Designing a minibinder against Mediator subunit 11

The starting design is an 80-residue minibinder that lays its three helices against the helices of Mediator of RNA polymerase II transcription subunit 11, from Eremothecium. All structures and binding outcomes here come from computation, and none has been measured.

Target sequence: MPQPDSVKARLAALDRIDDELCAVLQHAQATIGALAELKRGHAALQPQLEQHVRDYYRTLEHSTVALRNEIRELDAAVGTQLLPVNIGKRAVGQDQEKLSEQLAQMDKYVGSM

Starting design: GEEEIDEVIDLLVSWLEPRVPEFLESVPGPDAAEARRALEDAVELMKERYRKVLPSASSSTVRAFLRYAELKAALREKSS

Backbone model:
């Protein structure tokens, strides 16, 4: 019997990706702020500009890795029938019952909030 | 296919675009237009990077990604 732990893991991964995307944008904002100060003649901020640019690319890389891992996890789950997948009309009745079970698991998880 | 990855990227962009105005609120008015353009360019760079490095994915895999994203949004809405 499938357990909701795999659903929780997938949701946690998506929350992490969302957070990392927000962080990418925050580093971009910091870069823009430092650049504006450099334009005003505050040359002492050059090292901070460089750090913010590095943080932007580092965080972008981290989000890329996290996203690739999530796609691989979902691809594996599709191959093991952990998710509702259309396998063909010959098995429609069995697919519908498995689909109903998966949706009920997701609904239970969402409803337990 | 490659088209399915674009759907994932579009979803991710939909998470970020509302935040661009939030990040711009601290920028002085004359710099705001340049800052907005620069933030939008940072988002476009992100999209280009993802298209370049993310693997091809089947339609079923992308549908699964999108369904989990829907569940995440529903849980966030209930918890707010």
């Amino acid at each position: 019997m499938p357990q909701p732990d795999s659903v929780k893991a997938r949701l946690a991964a998506l929350d992490r990706i969302d957070d990392e995307l927000c962080a990418v944008l925050q580093h971009a904002q910091a870069t823009i702020g430092a650049l504006a100060e450099l334009k005003r003649g505050h040359a002492a901020l050059q090292p901070q500009l460089e750090q913010h640019v590095r943080d932007y690319y580092r965080t972008l890389e981290h989000s890329t890795v996290a996203l690739r891992n999530e796609i691989r996890e979902l691809d594996a789950a599709v191959g093991t029938q952990l998710l509702p997948v259309n396998i063909g009309k010959r098995a429609v009745g069995q697919d519908q019952e498995k689909l109903s079970e998966q949706l009920a698991q997701m609904d239970k998880y969402v409803g337990s909030m | 296919g490659e088209e399915e990855i674009d759907e994932v990227i579009d979803l991710l962009v939909s998470w970020l675009e509302p935040r661009v105005p939030e990040f711009l609120e601290s920028v002085p008015g004359p710099d705001a237009a340049e800052a907005r353009r620069a933030l939008e360019d940072a988002v476009e760079l992100m999209k280009e990077r993802y298209r370049k490095v993310l693997p091809s994915a089947s339609s079923s895999t992308v549908r699964a990604f999108l369904r989990y994203a829907e569940l995440k949004a529903a849980l966030r809405e209930k918890s707010s």

Binder helices 1 and 2 cover a nonpolar stretch around target L21, L25, I32 and L60. Helix 3 lies over target L14, L74 and M106 and forms salt bridges with target D15 and D18. Edits are always to the binder, and each mutant is built from and compared with the best design so far, called the reference.

How does S26D with T61S rate, given that S26 hydrogen-bonds to target Q29, while T61 rests on target L74 and hydrogen-bonds to D75? Very harmful to binding, by prediction. D26 only grazes target Q29, and S61 meets target I71 and D75 without the hydrogen bond. Losing polar anchors at both ends of the site probably explains the drop.

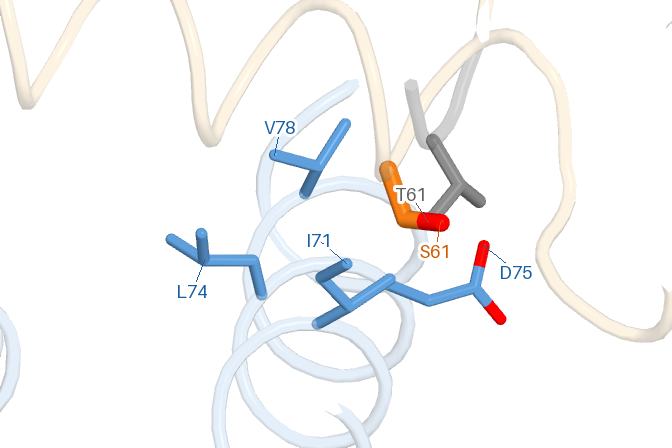
T61S beside target I71, L74, D75 and V78, with the old side chain gray, the new one orange and target residues blue. Only one of the repeated predictions is pictured each time, with dashes for its possible hydrogen bonds; the text follows the consensus of the predictions, so the two can differ.

What follows from F23E, L45K, A64E and L75R? F23 lies on target L25, Q26 and Q29, L45 on target Y56 and Y57, and L75 on target V110 and M113, while A64 skims target L74. Predicted binding is much reduced. E23 keeps its neighbours but loses a backbone hydrogen bond, K45 and E64 make little contact, and R75 turns to target L11 and D15. Its new salt bridge seems a poor trade for the nonpolar packing given up.

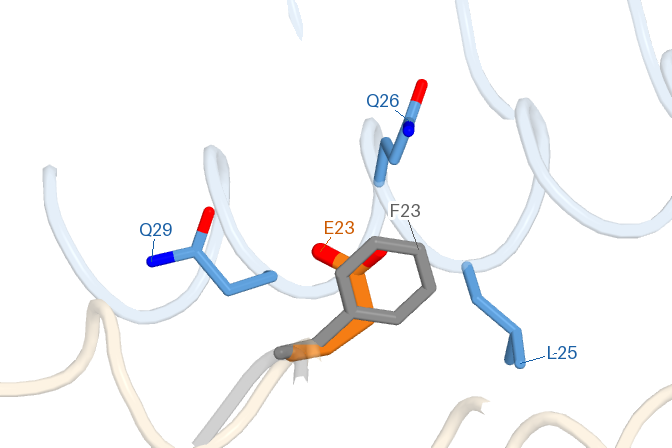
F23E with target L25, Q26 and Q29, the old binder laid onto the new pose.

Would F23I, S60D, A64L and A69D be preferred over the reference? F23 covers target L25, Q26 and Q29, and the others brush target V78, L74 and L14, respectively. No, the reference is predicted to bind far better. The mutant has no reliable placement, so its contacts cannot be read, though a charge beside nonpolar target L14 is one plausible cost.

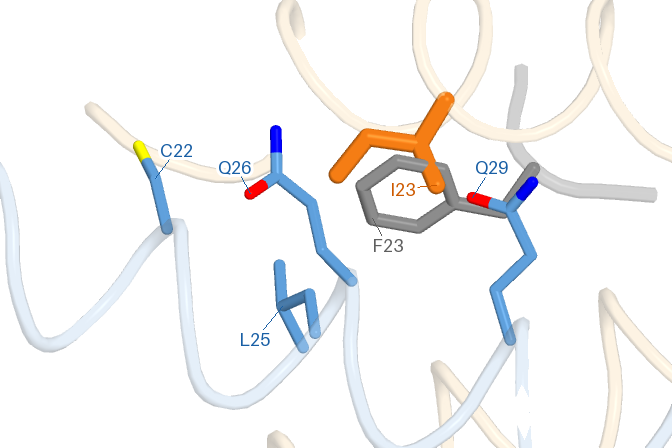
F23I with target C22, L25, Q26 and Q29.

Do S26N, L54F, A57G and S58T tighten or loosen the complex? S26 hydrogen-bonds to target Q29, while in the loop L54 sits on target L67, and A57 and S58 skim target I71 and D75. They greatly loosen the modelled complex, leaving its arrangement uncertain. A bulky ring and a flexible glycine may unsettle the loop.

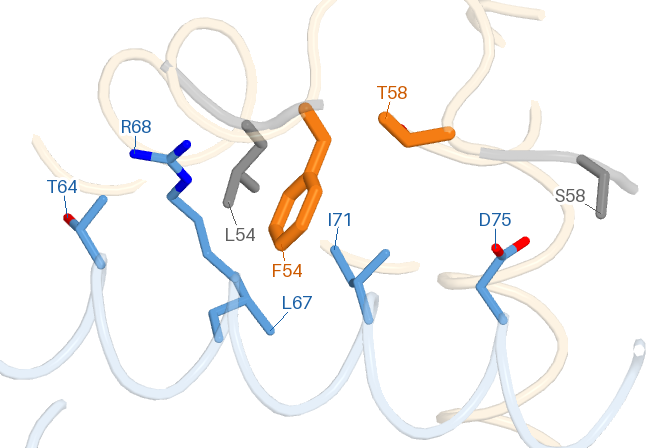
L54F and S58T near target L67, I71 and D75, the mutant laid onto the reference pose.

How does A35V with R63E rate, when A35 only grazes target I32 and R63 target P84? Very harmful, the model predicts. V35 settles on target I32 and E63 brushes target I87, but the binder shifts, and its W15, F23 and L39 lose packing on target L21, Q29 and A28. The local gain appears to cost a better overall fit.

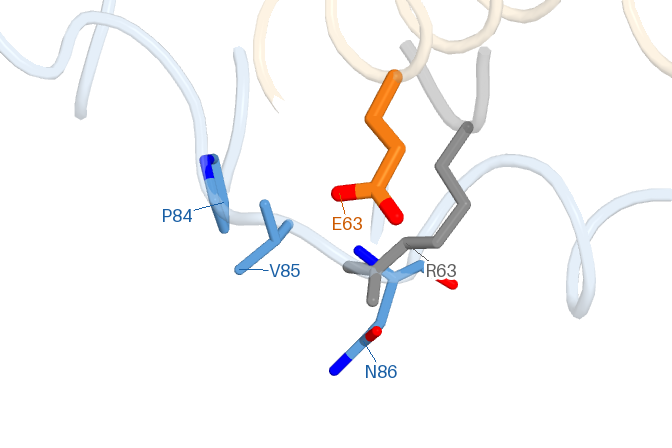
R63E with target P84, V85 and N86.

What do L12N, V53A, L71N and K78Y do to binding? L12 contacts target L21 and L67, V53 target T64, and L71 target M106 and V110, while K78 just reaches target V110. Computed binding falls sharply, and no dependable pose emerges. Polar asparagines facing two greasy patches are a possible cause, since their amides would shed water with few partners to replace it.

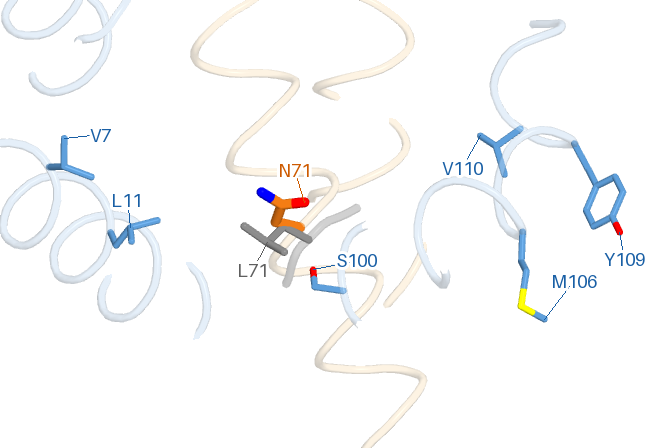
L71N with target V7, L11, M106, Y109 and V110.

Would F23P, P28A, Y50D and R67N engage the target better? F23 lies along target L25 to Q29, and Y50 nestles among target L21, L60, T64 and L67, hydrogen-bonding to S63. P28 and R67 lightly touch target R40 and P84. No, predicted binding is far worse, with no settled pose. Proline may disrupt helix 1, and aspartate would put a charge in a largely nonpolar pocket.

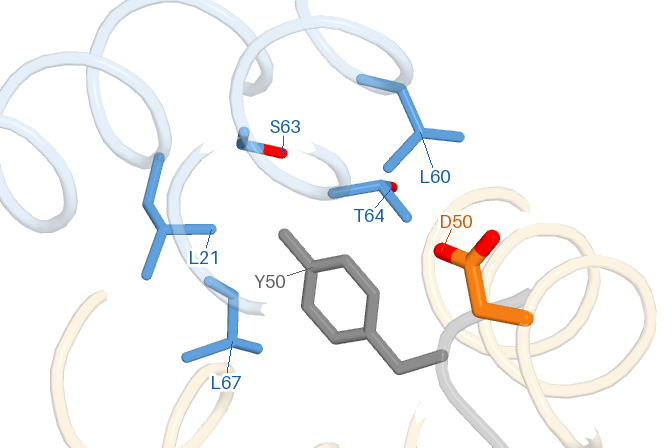
Y50D among target L21, L60, S63, T64 and L67, the mutant laid onto the reference pose.

Does L39A with Y50F tighten or loosen the complex, given that L39 covers target L25, A28 and I32 and Y50 bonds to target S63? It loosens the modelled complex greatly. A39 makes no lasting contact, and F50 stays against target L21, T64 and L67 but lacks the hydroxyl for the hydrogen bond. Either the missing bulk or the missing bond could be responsible.

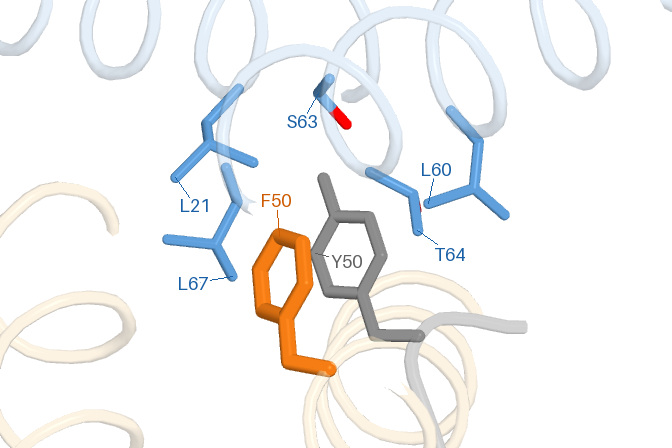
Y50F among target L21, L60, S63, T64 and L67.

How do R19E, S26G, F65Y and L75F rate? R19 pairs with target D18, S26 bonds to target Q29, F65 sits among target L14, L67, E70 and L74, and L75 meets target V110 and M113. They are predicted to be very harmful, and the binder cannot be placed with confidence. Repulsion between E19 and target D18 may contribute, as may burying the new hydroxyl of Y65.

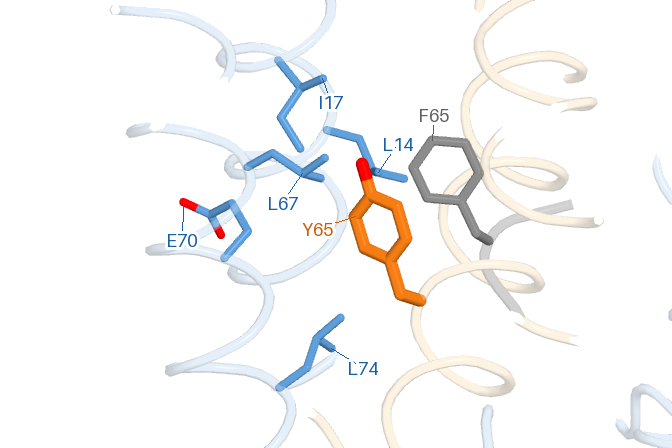
F65Y with target L14, I17, L67, E70 and L74.

What is the consequence of L54K, F65M, Y68F and R76F? L54 and F65 both touch target L67, Y68 spans target V7, R10, L11, L74 and M106, and R76 pairs with target D15 and D18. Expected binding is greatly reduced. With no trustworthy pose the cause is unclear, but phenylalanine cannot keep those salt bridges, and lysine brings charge to a nonpolar contact.

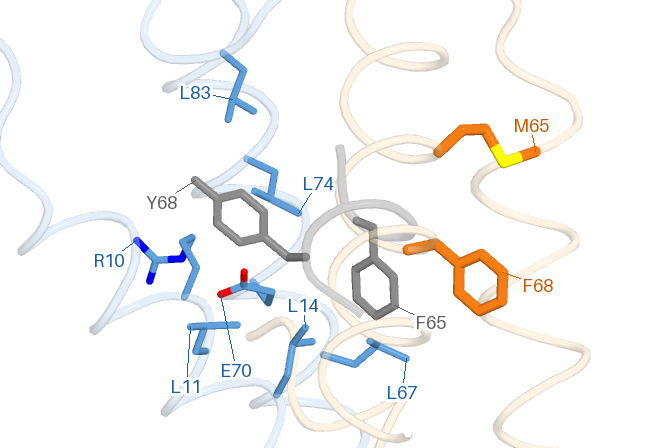
Y68F and F65M near target R10, L11, L14, L67 and L74, the mutant laid onto the reference pose.

Would L39I, R49H, L71F and K72R be preferred? L39 covers target L25, A28 and I32, R49 touches target L60 and pairs with E61, L71 meets target M106 and V110, and K72 pairs with target D15 and D18. Yes, this mutant is predicted to bind better, and it replaces the starting design as the reference.

F71 extends its reach to target V7, L11 and Y109, and R72 keeps the salt bridges. H49 trades its salt bridge for a hydrogen bond to target T64, while I39 holds only target I32. The larger ring at 71 plausibly fills its nonpolar patch better, though no edit can be credited alone.

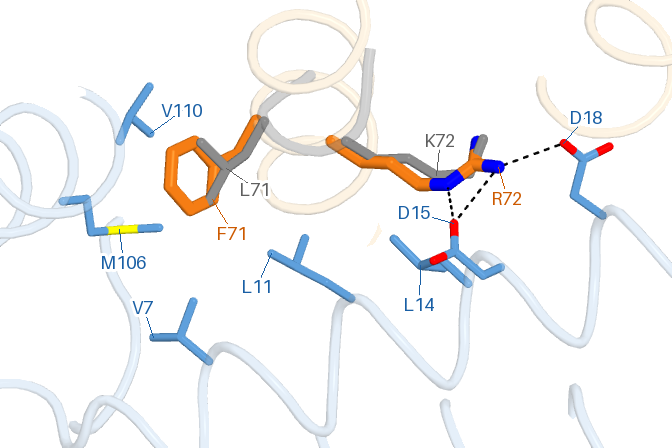
K72R and L71F with target V7, L11, L14, D15, D18, M106 and V110.

Does W15S with H49R tighten or loosen the complex, where W15 lies on target L14 and D18 and H49 on target L60 and T64? It loosens the modelled complex severely, and no clear pose remains. Arginine at 49 was accommodated in the starting design, so loss of the broad tryptophan ring is the likelier cause.

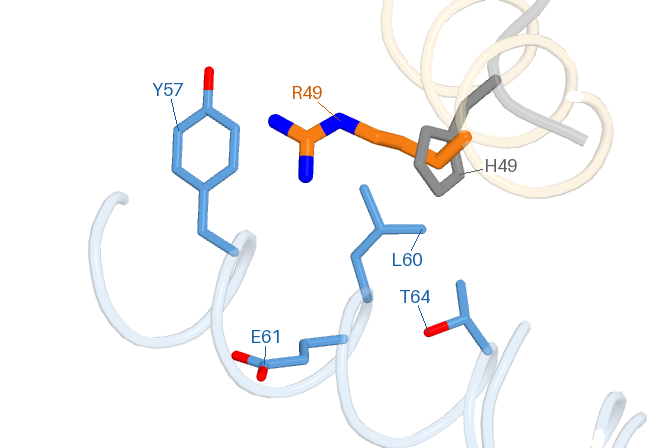
H49R with target Y57, L60, E61 and T64.

How does V53L with T61K rate? V53 touches target T64 and makes a backbone hydrogen bond with target R68, while T61 rests on target L74 and bonds to D75. Very harmful, by prediction. L53 hardly reaches its partners, K61 touches target D75 without the hydrogen bond, and the binder shifts, losing packing on target L67 and I71. Longer side chains may not fit where the proteins approach so closely.

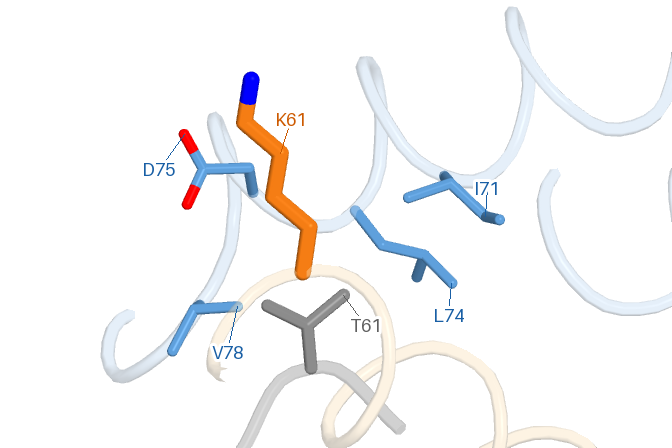
T61K with target I71, L74, D75 and V78.

What comes of L12A with A42T, given that L12 contacts target L21 and L67, and A42 sits against target Y56 with a backbone hydrogen bond? Predicted binding is enhanced, and both edits join the reference. A12 nearly lets go of its partners, while T42 reaches target L25 and A28 as well as Y56. Binder I5, W15 and L16 gain contacts with target I71, I17 and C22. Threonine may fill a gap, or alanine may let helix 1 settle closer.

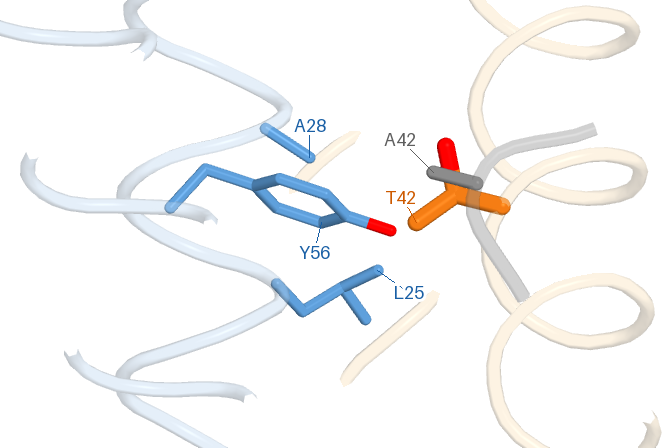
A42T with target L25, A28 and Y56.

Would R19K, F23M, H49L and S60P be preferred? R19 pairs with target D18, F23 lies on target L25, Q26 and Q29, H49 bonds to target T64, and S60 skims target V78. No, the reference binds far better in the model. M23 keeps the old contacts and P60 settles on target V78, but K19 loses the salt bridge, L49 loses the hydrogen bond, and the pose moves. Those polar links may help hold the helices in register.

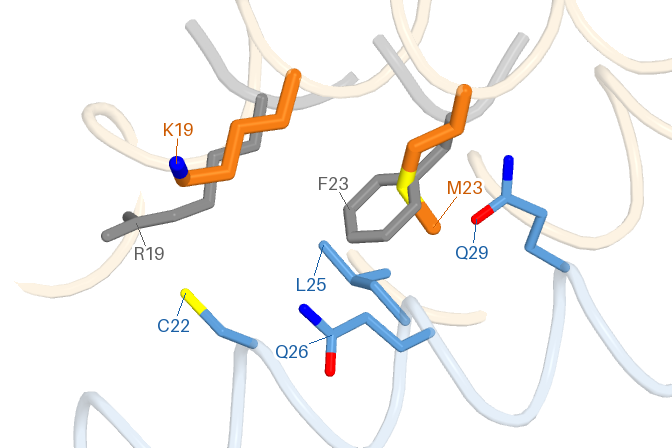
F23M and R19K with target C22, L25, Q26 and Q29, the old binder laid onto the new pose.

Do E34S, A35W, I39Y and Y50V tighten or loosen the complex? E34 pairs with target K39, A35 grazes target I32, I39 now covers target L25, Q29 and I32, and Y50 fills the pocket by target S63. They loosen the computed complex greatly, with no convincing placement. Two large rings may crowd target I32, while valine probably leaves the tyrosine's pocket underfilled.

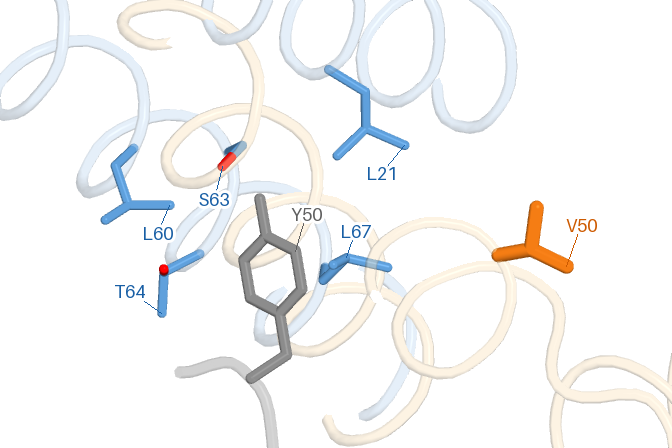
Y50V among target L21, L60, S63, T64 and L67, the mutant laid onto the reference pose.

How do S26F, T61M, Y68L and K78I rate? S26 and T61 hydrogen-bond to target Q29 and D75, Y68 spans target V7, R10, L74 and M106, and K78 has no stable partner. They are predicted to be very harmful, and the pose is unresolved. Losing both small hydrogen-bonding residues along with a broad ring could account for it.

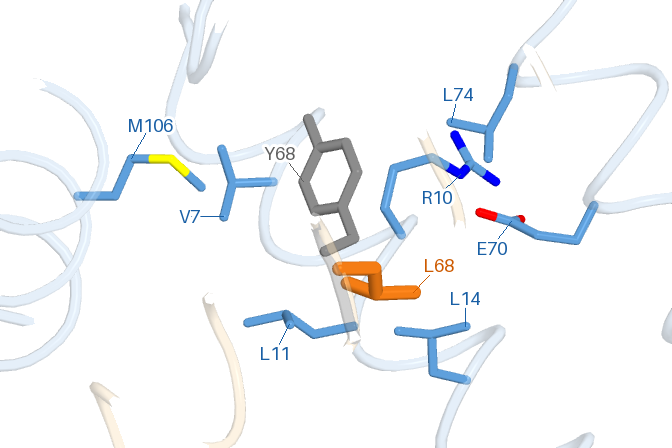
Y68L near target V7, R10, L74 and M106, the mutant laid onto the reference pose.

The best design overall carries L12A, L39I, A42T, R49H, L71F and K72R. It is predicted to bind far better than the start, and its interface is modelled with confidence.

Final design: GEEEIDEVIDLAVSWLEPRVPEFLESVPGPDAAEARRAIEDTVELMKEHYRKVLPSASSSTVRAFLRYAEFRAALREKSS

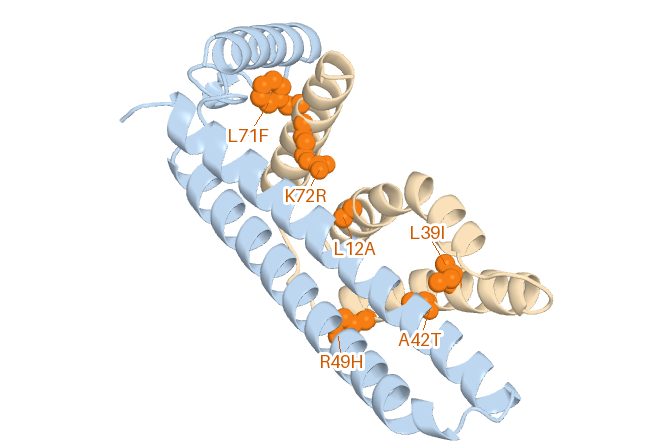
The whole final complex, with the target pale blue, the binder pale orange and side chains that differ from the start as orange spheres.

What does this target want from a binder? The predictions favor broad nonpolar cover from aromatic side chains: W15 on target L14 and I17, F23 on target L25, Y50 between target L21 and L67, F65 on target L14 and L74, and Y68 and F71 around target V7 and M106. Between the rings they favor modest sizes, such as A12, I39, T42 and V53.

They also favor positive residues at 19 and 72, arginine in the best design, facing the acidic patch of target D15 and D18. Hydrogen bonds from S26, H49, Y50 and T61 go to target Q29, T64, S63 and D75, respectively. Since edits always came in groups, these preferences are inferences. The predictions argue against placing charges or amides on the nonpolar patches, shrinking the central rings, stripping those hydrogen bonds, and adding bulk at binder positions 35, 53 and 61.